# Nanobody variants against a VOC domain-containing protein

A proline in a loop near the target's C-terminus is the most distinctive residue of this site, with tyrosine and tryptophan rings from the binder gathered around it. The target is a VOC domain-containing protein, and the binder is a 122-residue nanobody. All structures and binding outcomes described here are predicted by computation, and none is measured.

Target sequence: MNIDSLDHLVLTVQDIDASCAFYTEALGMQVVTFGAGRKALRFGTQKINLHAHGHEFEPKARQPAPGSADLCFLTSVPIDEVGRHLASCGVEMLGAPVARTGATGPILSIYCRDPDGNLIEISNRVPHSEKPT

Starting nanobody: EVQLVESGGGLVQPGGSLTLSCAASGFTFSSYLMAWYRQAPGKKRELVAGIFSSGLIFYADSVKGRFTISRDNAKNSVYLQMNSLRAEDTAVYYCAALEDGLLLGSDSDWYWGQGTLVTVSS

Modelled complex:
Amino acid sequence: MNIDSLDHLVLTVQDIDASCAFYTEALGMQVVTFGAGRKALRFGTQKINLHAHGHEFEPKARQPAPGSADLCFLTSVPIDEVGRHLASCGVEMLGAPVARTGATGPILSIYCRDPDGNLIEISNRVPHSEKPT
Amino acid sequence: EVQLVESGGGLVQPGGSLTLSCAASGFTFSSYLMAWYRQAPGKKRELVAGIFSSGLIFYADSVKGRFTISRDNAKNSVYLQMNSLRAEDTAVYYCAALEDGLLLGSDSDWYWGQGTLVTVSS
């Protein structure tokens, strides 16, 4: 048995329009509509499908709940610039940037919250080995 | 020619303090992210602290509360104040610089100093 990748995930949200506004404006994702008017957020080669709380599409998570997710996104936009962009959108940064470990190596992260209080980590990859020159 | 020259390393007892300095030349210092990395024997080089040209500061969790980074743009210098030193802080410490707007993950775009040795011996 071998899983190649995560294709998509589902967020249950209180307000579809508020989530779409946040993820497009603050994170530069693209809203797409599929099926009978369902909304998703596209970024890179992945997507996040949105379910309205209390009106989730079946099959669904056993306990779908707004604000239960902790997500980390990678970007090539420098973290200092990300911080300024979030401020221009009225999005508060949770503390100072911090060094963390990502799936492929070390990252420099900042945190914020989406409309449902999900924890959003936004990260740059950073150098983690090799000698100078 | 870009140069980053570290100084202030040495031998210190656990619980002691040291101040590292890095003198920079060959680029517009005020437009660069300045950082400290360290490399312990047998380990990969790891990020310790950094200060963006904007003044935004970050630390690794392992040093937060014990280390303080600062910069002096008039002297083209960045400093690392290290307090409450532990044996695990023993490493070669490298000054590093990246021009604003470049990808943080692109190792070849960083300038690196030659390093200064810090030994914390109990």

Residues are numbered sequentially along each chain, not by an antibody scheme. The proline is target Pro127, and the rings belong to nanobody Tyr37, Trp110 and Trp112. At the start, CDR2 lies against target Asp80, Pro97 and Leu108, while CDR3 reaches target Ser76, Pro78 and the stretch from Asn124 to Pro127. Each variant is made from the working design, meaning the best so far, and is compared with it.

(1) D107R is predicted to bind far more weakly than the starting design. In CDR3, Asp107 rests against target Pro127, but with arginine the calculation finds no reliable placement for the nanobody. The change reverses the charge and lengthens the side chain, and either could be responsible. The start remains the working design.

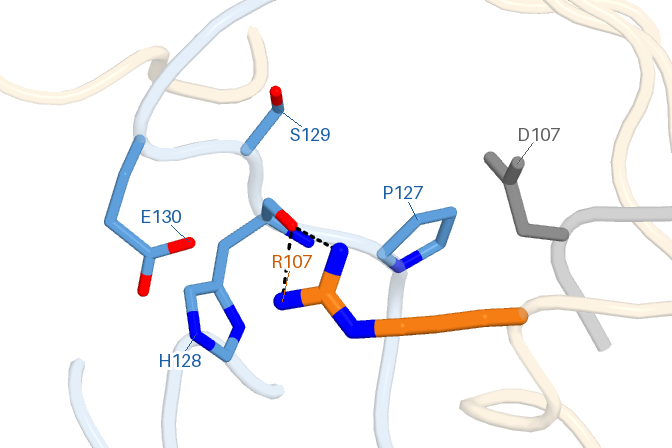
D107R is shown with the old side chain in gray, the new one in orange, and target Pro127, His128, Ser129 and Glu130 in blue. Only one of the repeated predictions is pictured each time, with dashes for its possible hydrogen bonds; only those that persist from model to model count as bonds in the text.

(2) L56I comes out far behind in the prediction and is dropped. Leu56 of CDR2 lies against target Asp80 and Pro97, whereas the isoleucine complex is too uncertain to interpret. The two residues are equal in size and similarly hydrophobic, which suggests that this position is sensitive to shape.

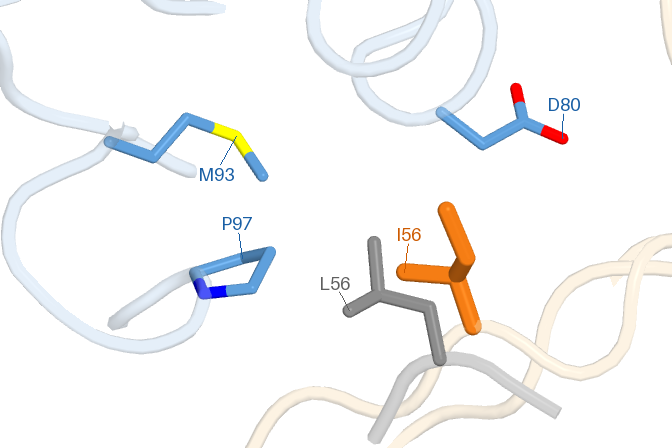
L56I appears with target Asp80, Met93 and Pro97.

(3) With F52V, predicted affinity is much lower, and phenylalanine stays. This CDR2 ring contacts target Asp80 and Leu108. The variant gives no dependable complex, but valine is probably too small to cover the same surface, including the nonpolar leucine side chain.

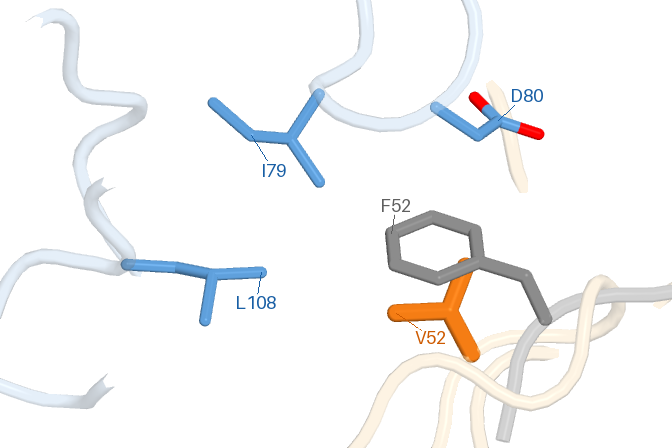
F52V is drawn beside target Ile79, Asp80 and Leu108.

(4) G101P is strongly disfavored by the calculation and is set aside. Gly101 in CDR3 only grazes target Pro78, and the variant has no well-defined binding mode. So slight a contact does not explain the result. Proline may forbid a backbone conformation that glycine allows.

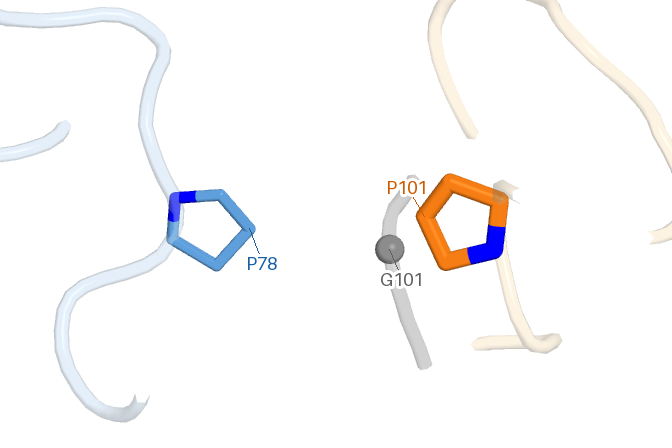
G101P is laid onto the earlier design's pose, next to target Pro78.

(5) G101P/L103G is also predicted to bind much more weakly, so neither change is kept. Besides placing proline at 101, it removes the CDR3 leucine side chain that meets target Ser76, and no trustworthy complex results. Because G101P alone already carries a large penalty, the effect of L103G cannot be separated.

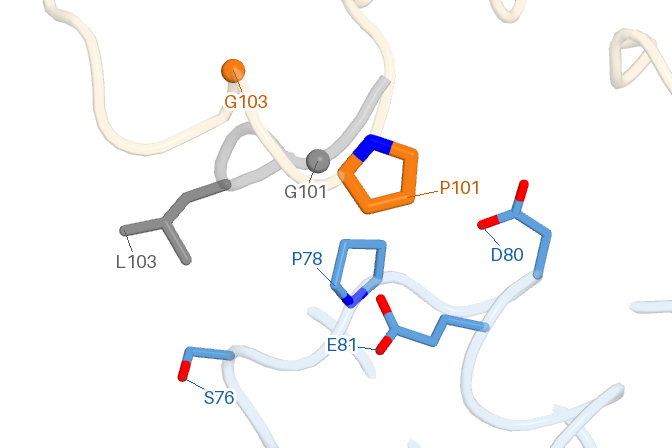
G101P/L103G is shown with target Ser76, Pro78, Asp80 and Glu81.

(6) For I57P, the prediction falls far behind the working design, which is retained. Ile57 in CDR2 makes only glancing contact with target Ala96 and Pro97, and the variant cannot be placed with confidence. Proline restricts the backbone and lacks an amide hydrogen, so it may distort the segment that presents nanobody Leu56 and Phe58.

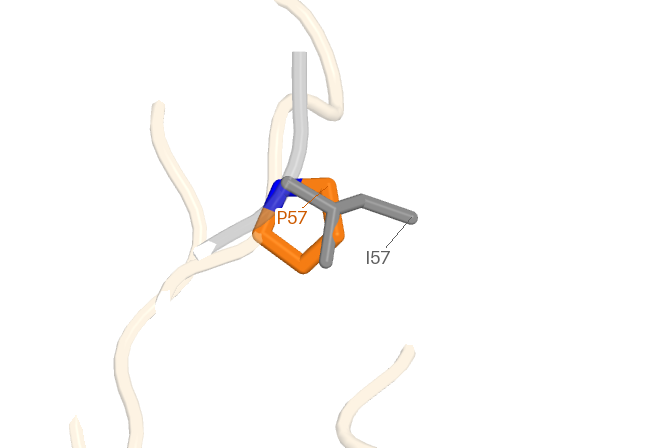
I57P is shown with no target residue near enough to be drawn.

(7) L102K/D107E is predicted to bind more tightly and becomes the working design. In CDR3, Lys102 only brushes target Pro78, as leucine does. Glu107 keeps the contact with target Pro127 and adds a hydrogen bond to target Ser129. In the framework, Tyr94 shifts from target Pro132 to Lys131, and the backbone of nanobody Gly113 forms a hydrogen bond with that lysine. Glutamate offers the same charge with more reach, and lysine may suit a position at the interface's edge better than leucine. The changes arrive together, so neither can be given the credit.

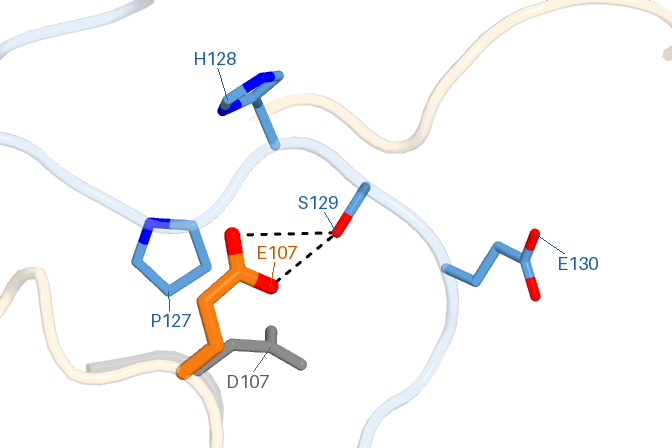
D107E is drawn with target Pro127, His128, Ser129 and Glu130.

(8) F58V lowers predicted affinity sharply and is not carried forward. Phe58 of CDR2 spans target Pro97 and Leu108, a nonpolar pair well suited to an aromatic ring. With valine, the calculation settles on no clear arrangement, plausibly because the short side chain cannot bridge them.

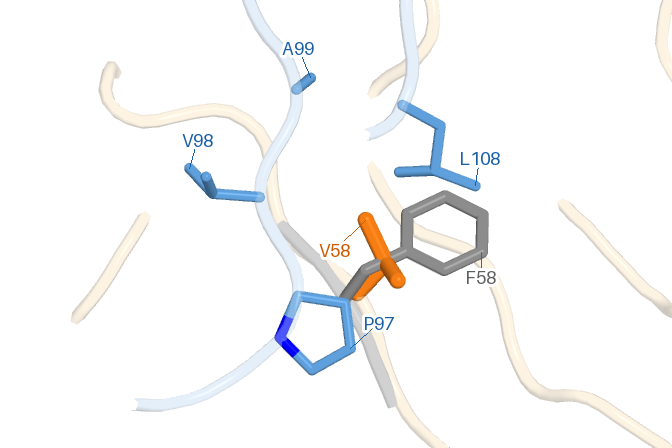
F58V appears alongside target Pro97, Val98, Ala99 and Leu108.

(9) F52L/G105R comes out far behind in the prediction, and both changes are discarded. In the working design, nanobody Phe52 sits against target Ile79, Asp80 and Leu108, while Gly105 of CDR3 shares a backbone-to-backbone hydrogen bond with target Arg125. The variant's contacts cannot be read reliably. Leucine lacks the flat ring, and arginine could crowd the paired backbones, so either change may be at fault.

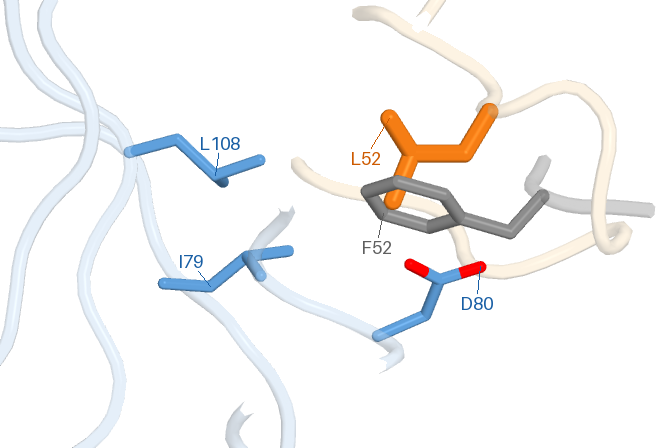
F52L is shown with target Ile79, Asp80 and Leu108.

(10) F52I is predicted to bind far more weakly, leaving the working design unchanged. Isoleucine replaces the ring that covers target Ile79, Asp80 and Leu108, and again no convincing complex forms. Taken with F52V, this suggests that hydrophobicity alone is insufficient and that the ring's size or flatness matters.

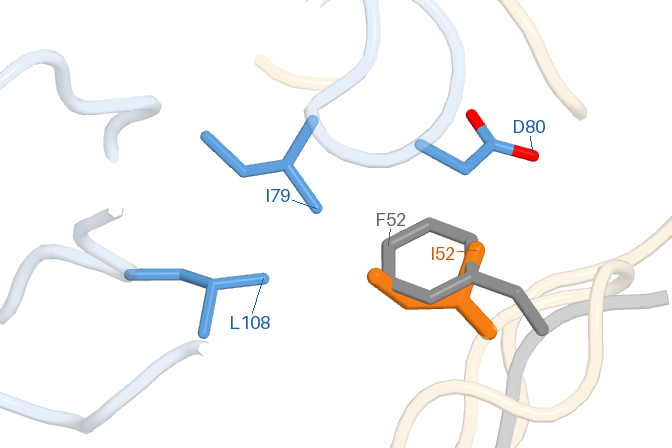
F52I is drawn next to target Ile79, Asp80 and Leu108.

(11) D100E is heavily disfavored by the calculation, and aspartate is kept. Asp100 in CDR3 has no persistent contact with the target, and the variant's placement is uncertain, so contacts do not explain the result. One possibility is that the shorter acid helps hold the loop in shape.

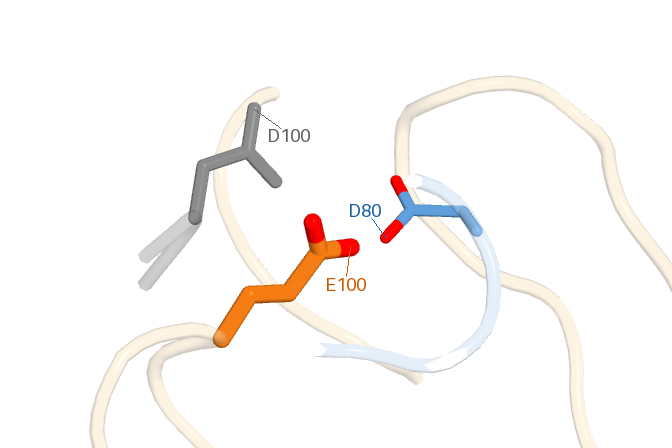
D100E is shown with target Asp80.

(12) With L56V, predicted affinity is higher, and the variant becomes the working design. Nanobody Leu56 by this stage touches only target Pro97, whereas valine meets both Pro97 and Asp80. Framework Tyr94 and Gly113 lose their contacts with target Lys131. Valine and isoleucine both branch at the beta carbon, so branching alone cannot account for the L56I result. Valine's smaller size may be what lets it fit.

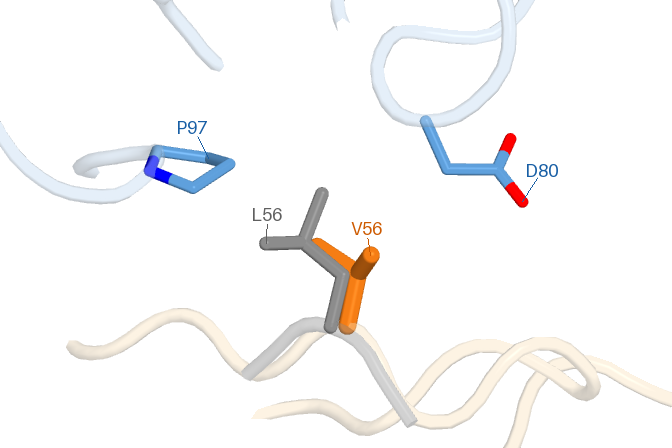
L56V appears with target Asp80 and Pro97.

(13) L103P comes out ahead in the prediction and joins the working design. Proline rests on target Ser76 just as leucine does, and nanobody Val56 loses its contact with target Asp80, so the contacts offer no explanation for the gain. Proline may stiffen CDR3 in a shape that suits the site. The contrast with G101P shows how differently the same residue can fare two positions apart.

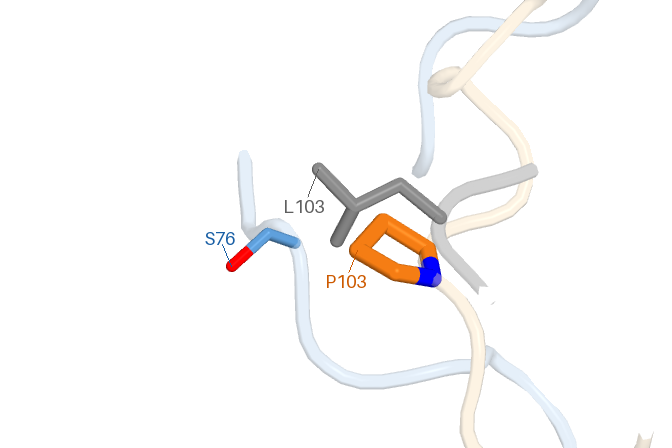
L103P is drawn beside target Ser76.

(14) P103G/E107D is predicted to bind much more weakly and is not adopted. Nanobody Gly103 scarcely reaches target Ser76, where proline makes steady contact. Nanobody Asp107 stays against target Pro127 and forms a hydrogen bond to target Ser129, which Glu107 no longer makes in the working design. That bond is therefore no guarantee of a favorable prediction. Lost packing and added flexibility at 103 are a plausible cause, although neither change is tested alone.

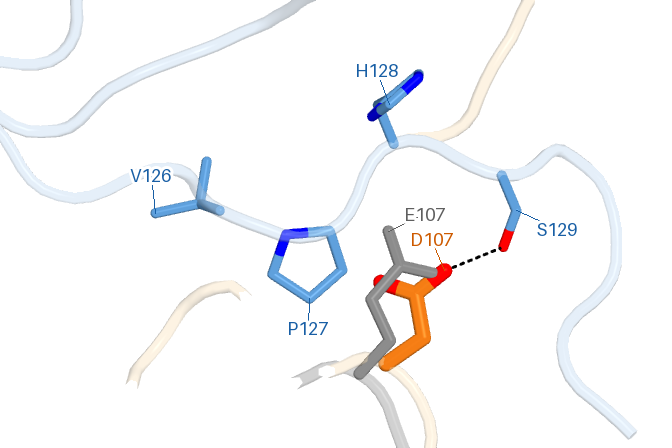
E107D is shown with target Val126, Pro127, His128 and Ser129.

(15) For L104H, predicted affinity is far lower, and leucine remains. Leu104 of CDR3 nestles among target Pro78, Asn124 and Val126, while the histidine variant yields no credible complex. A rigid, polar ring is probably a poor match for this largely nonpolar spot.

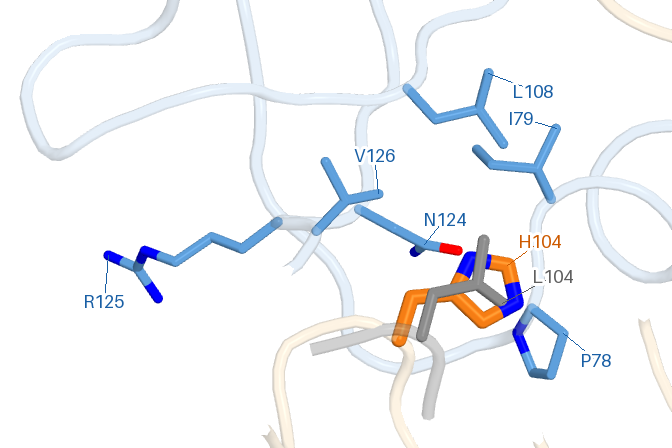
L104H appears with target Pro78, Ile79, Leu108, Asn124, Arg125 and Val126.

(16) G101Y/L104Y is strongly disfavored by the calculation, and the working design stands. Before the changes, nanobody Gly101 skims target Pro78 and Glu81, and nanobody Leu104 contacts target Pro78, Asn124 and Val126. Afterward, the binding mode is unresolved. Two bulky rings may overcrowd this part of the interface, but their separate effects are unknown.

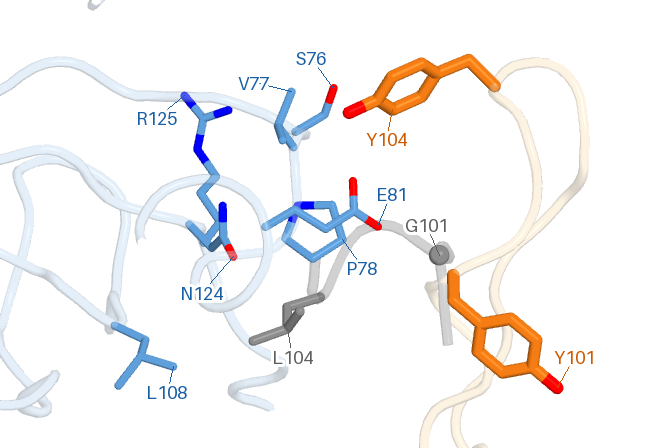
G101Y/L104Y is laid onto the earlier design's pose, among target residues including Ser76, Pro78, Glu81 and Asn124.

The best design overall is variant 13, which differs from the start by L56V/L102K/L103P/D107E. It is predicted to bind far more tightly than the start, and its interface is modelled with moderate confidence.

Final nanobody: EVQLVESGGGLVQPGGSLTLSCAASGFTFSSYLMAWYRQAPGKKRELVAGIFSSGVIFYADSVKGRFTISRDNAKNSVYLQMNSLRAEDTAVYYCAALEDGKPLGSESDWYWGQGTLVTVSS

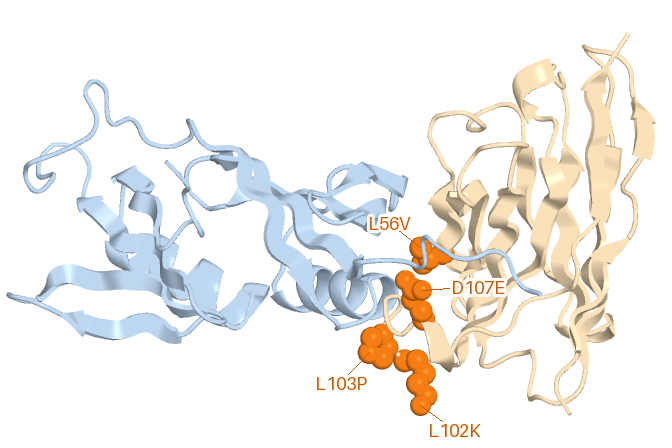
The whole final complex shows the target in pale blue, the nanobody in pale orange, and side chains that differ from the start as orange spheres.

The predictions favor a binder that covers this target's prolines and neighboring nonpolar residues with closely fitting side chains. In CDR2, that means aromatic rings at 52 and 58, both against target Leu108, and a compact valine at 56 against target Pro97. In CDR3, it means leucine at 104 among target Pro78, Asn124 and Val126, with proline at 103 and the backbone of Gly105 paired to target Arg125. Lys102 and Glu107 in the same loop are favored as a pair.

The rest of the modelled interface comes from positions that are not varied here. Nanobody Tyr37, Trp110 and Trp112 surround target Pro127, nanobody Leu47 meets target Val126, and nanobody Arg45 and Tyr94 lie against target Pro132. Polar contacts include a salt bridge from nanobody Asp61 to target Arg100 and a hydrogen bond from nanobody Ser54 to target Asp80.

On the nanobody, the predictions disfavor smaller aliphatic residues at 52 or 58, isoleucine at 56, proline at 57 or 101, glutamate at 100, histidine at 104 and arginine at 107. Glycine at 103, arginine at 105 and tyrosine at 101 or 104 also call for caution, although they appear only in combination with other changes.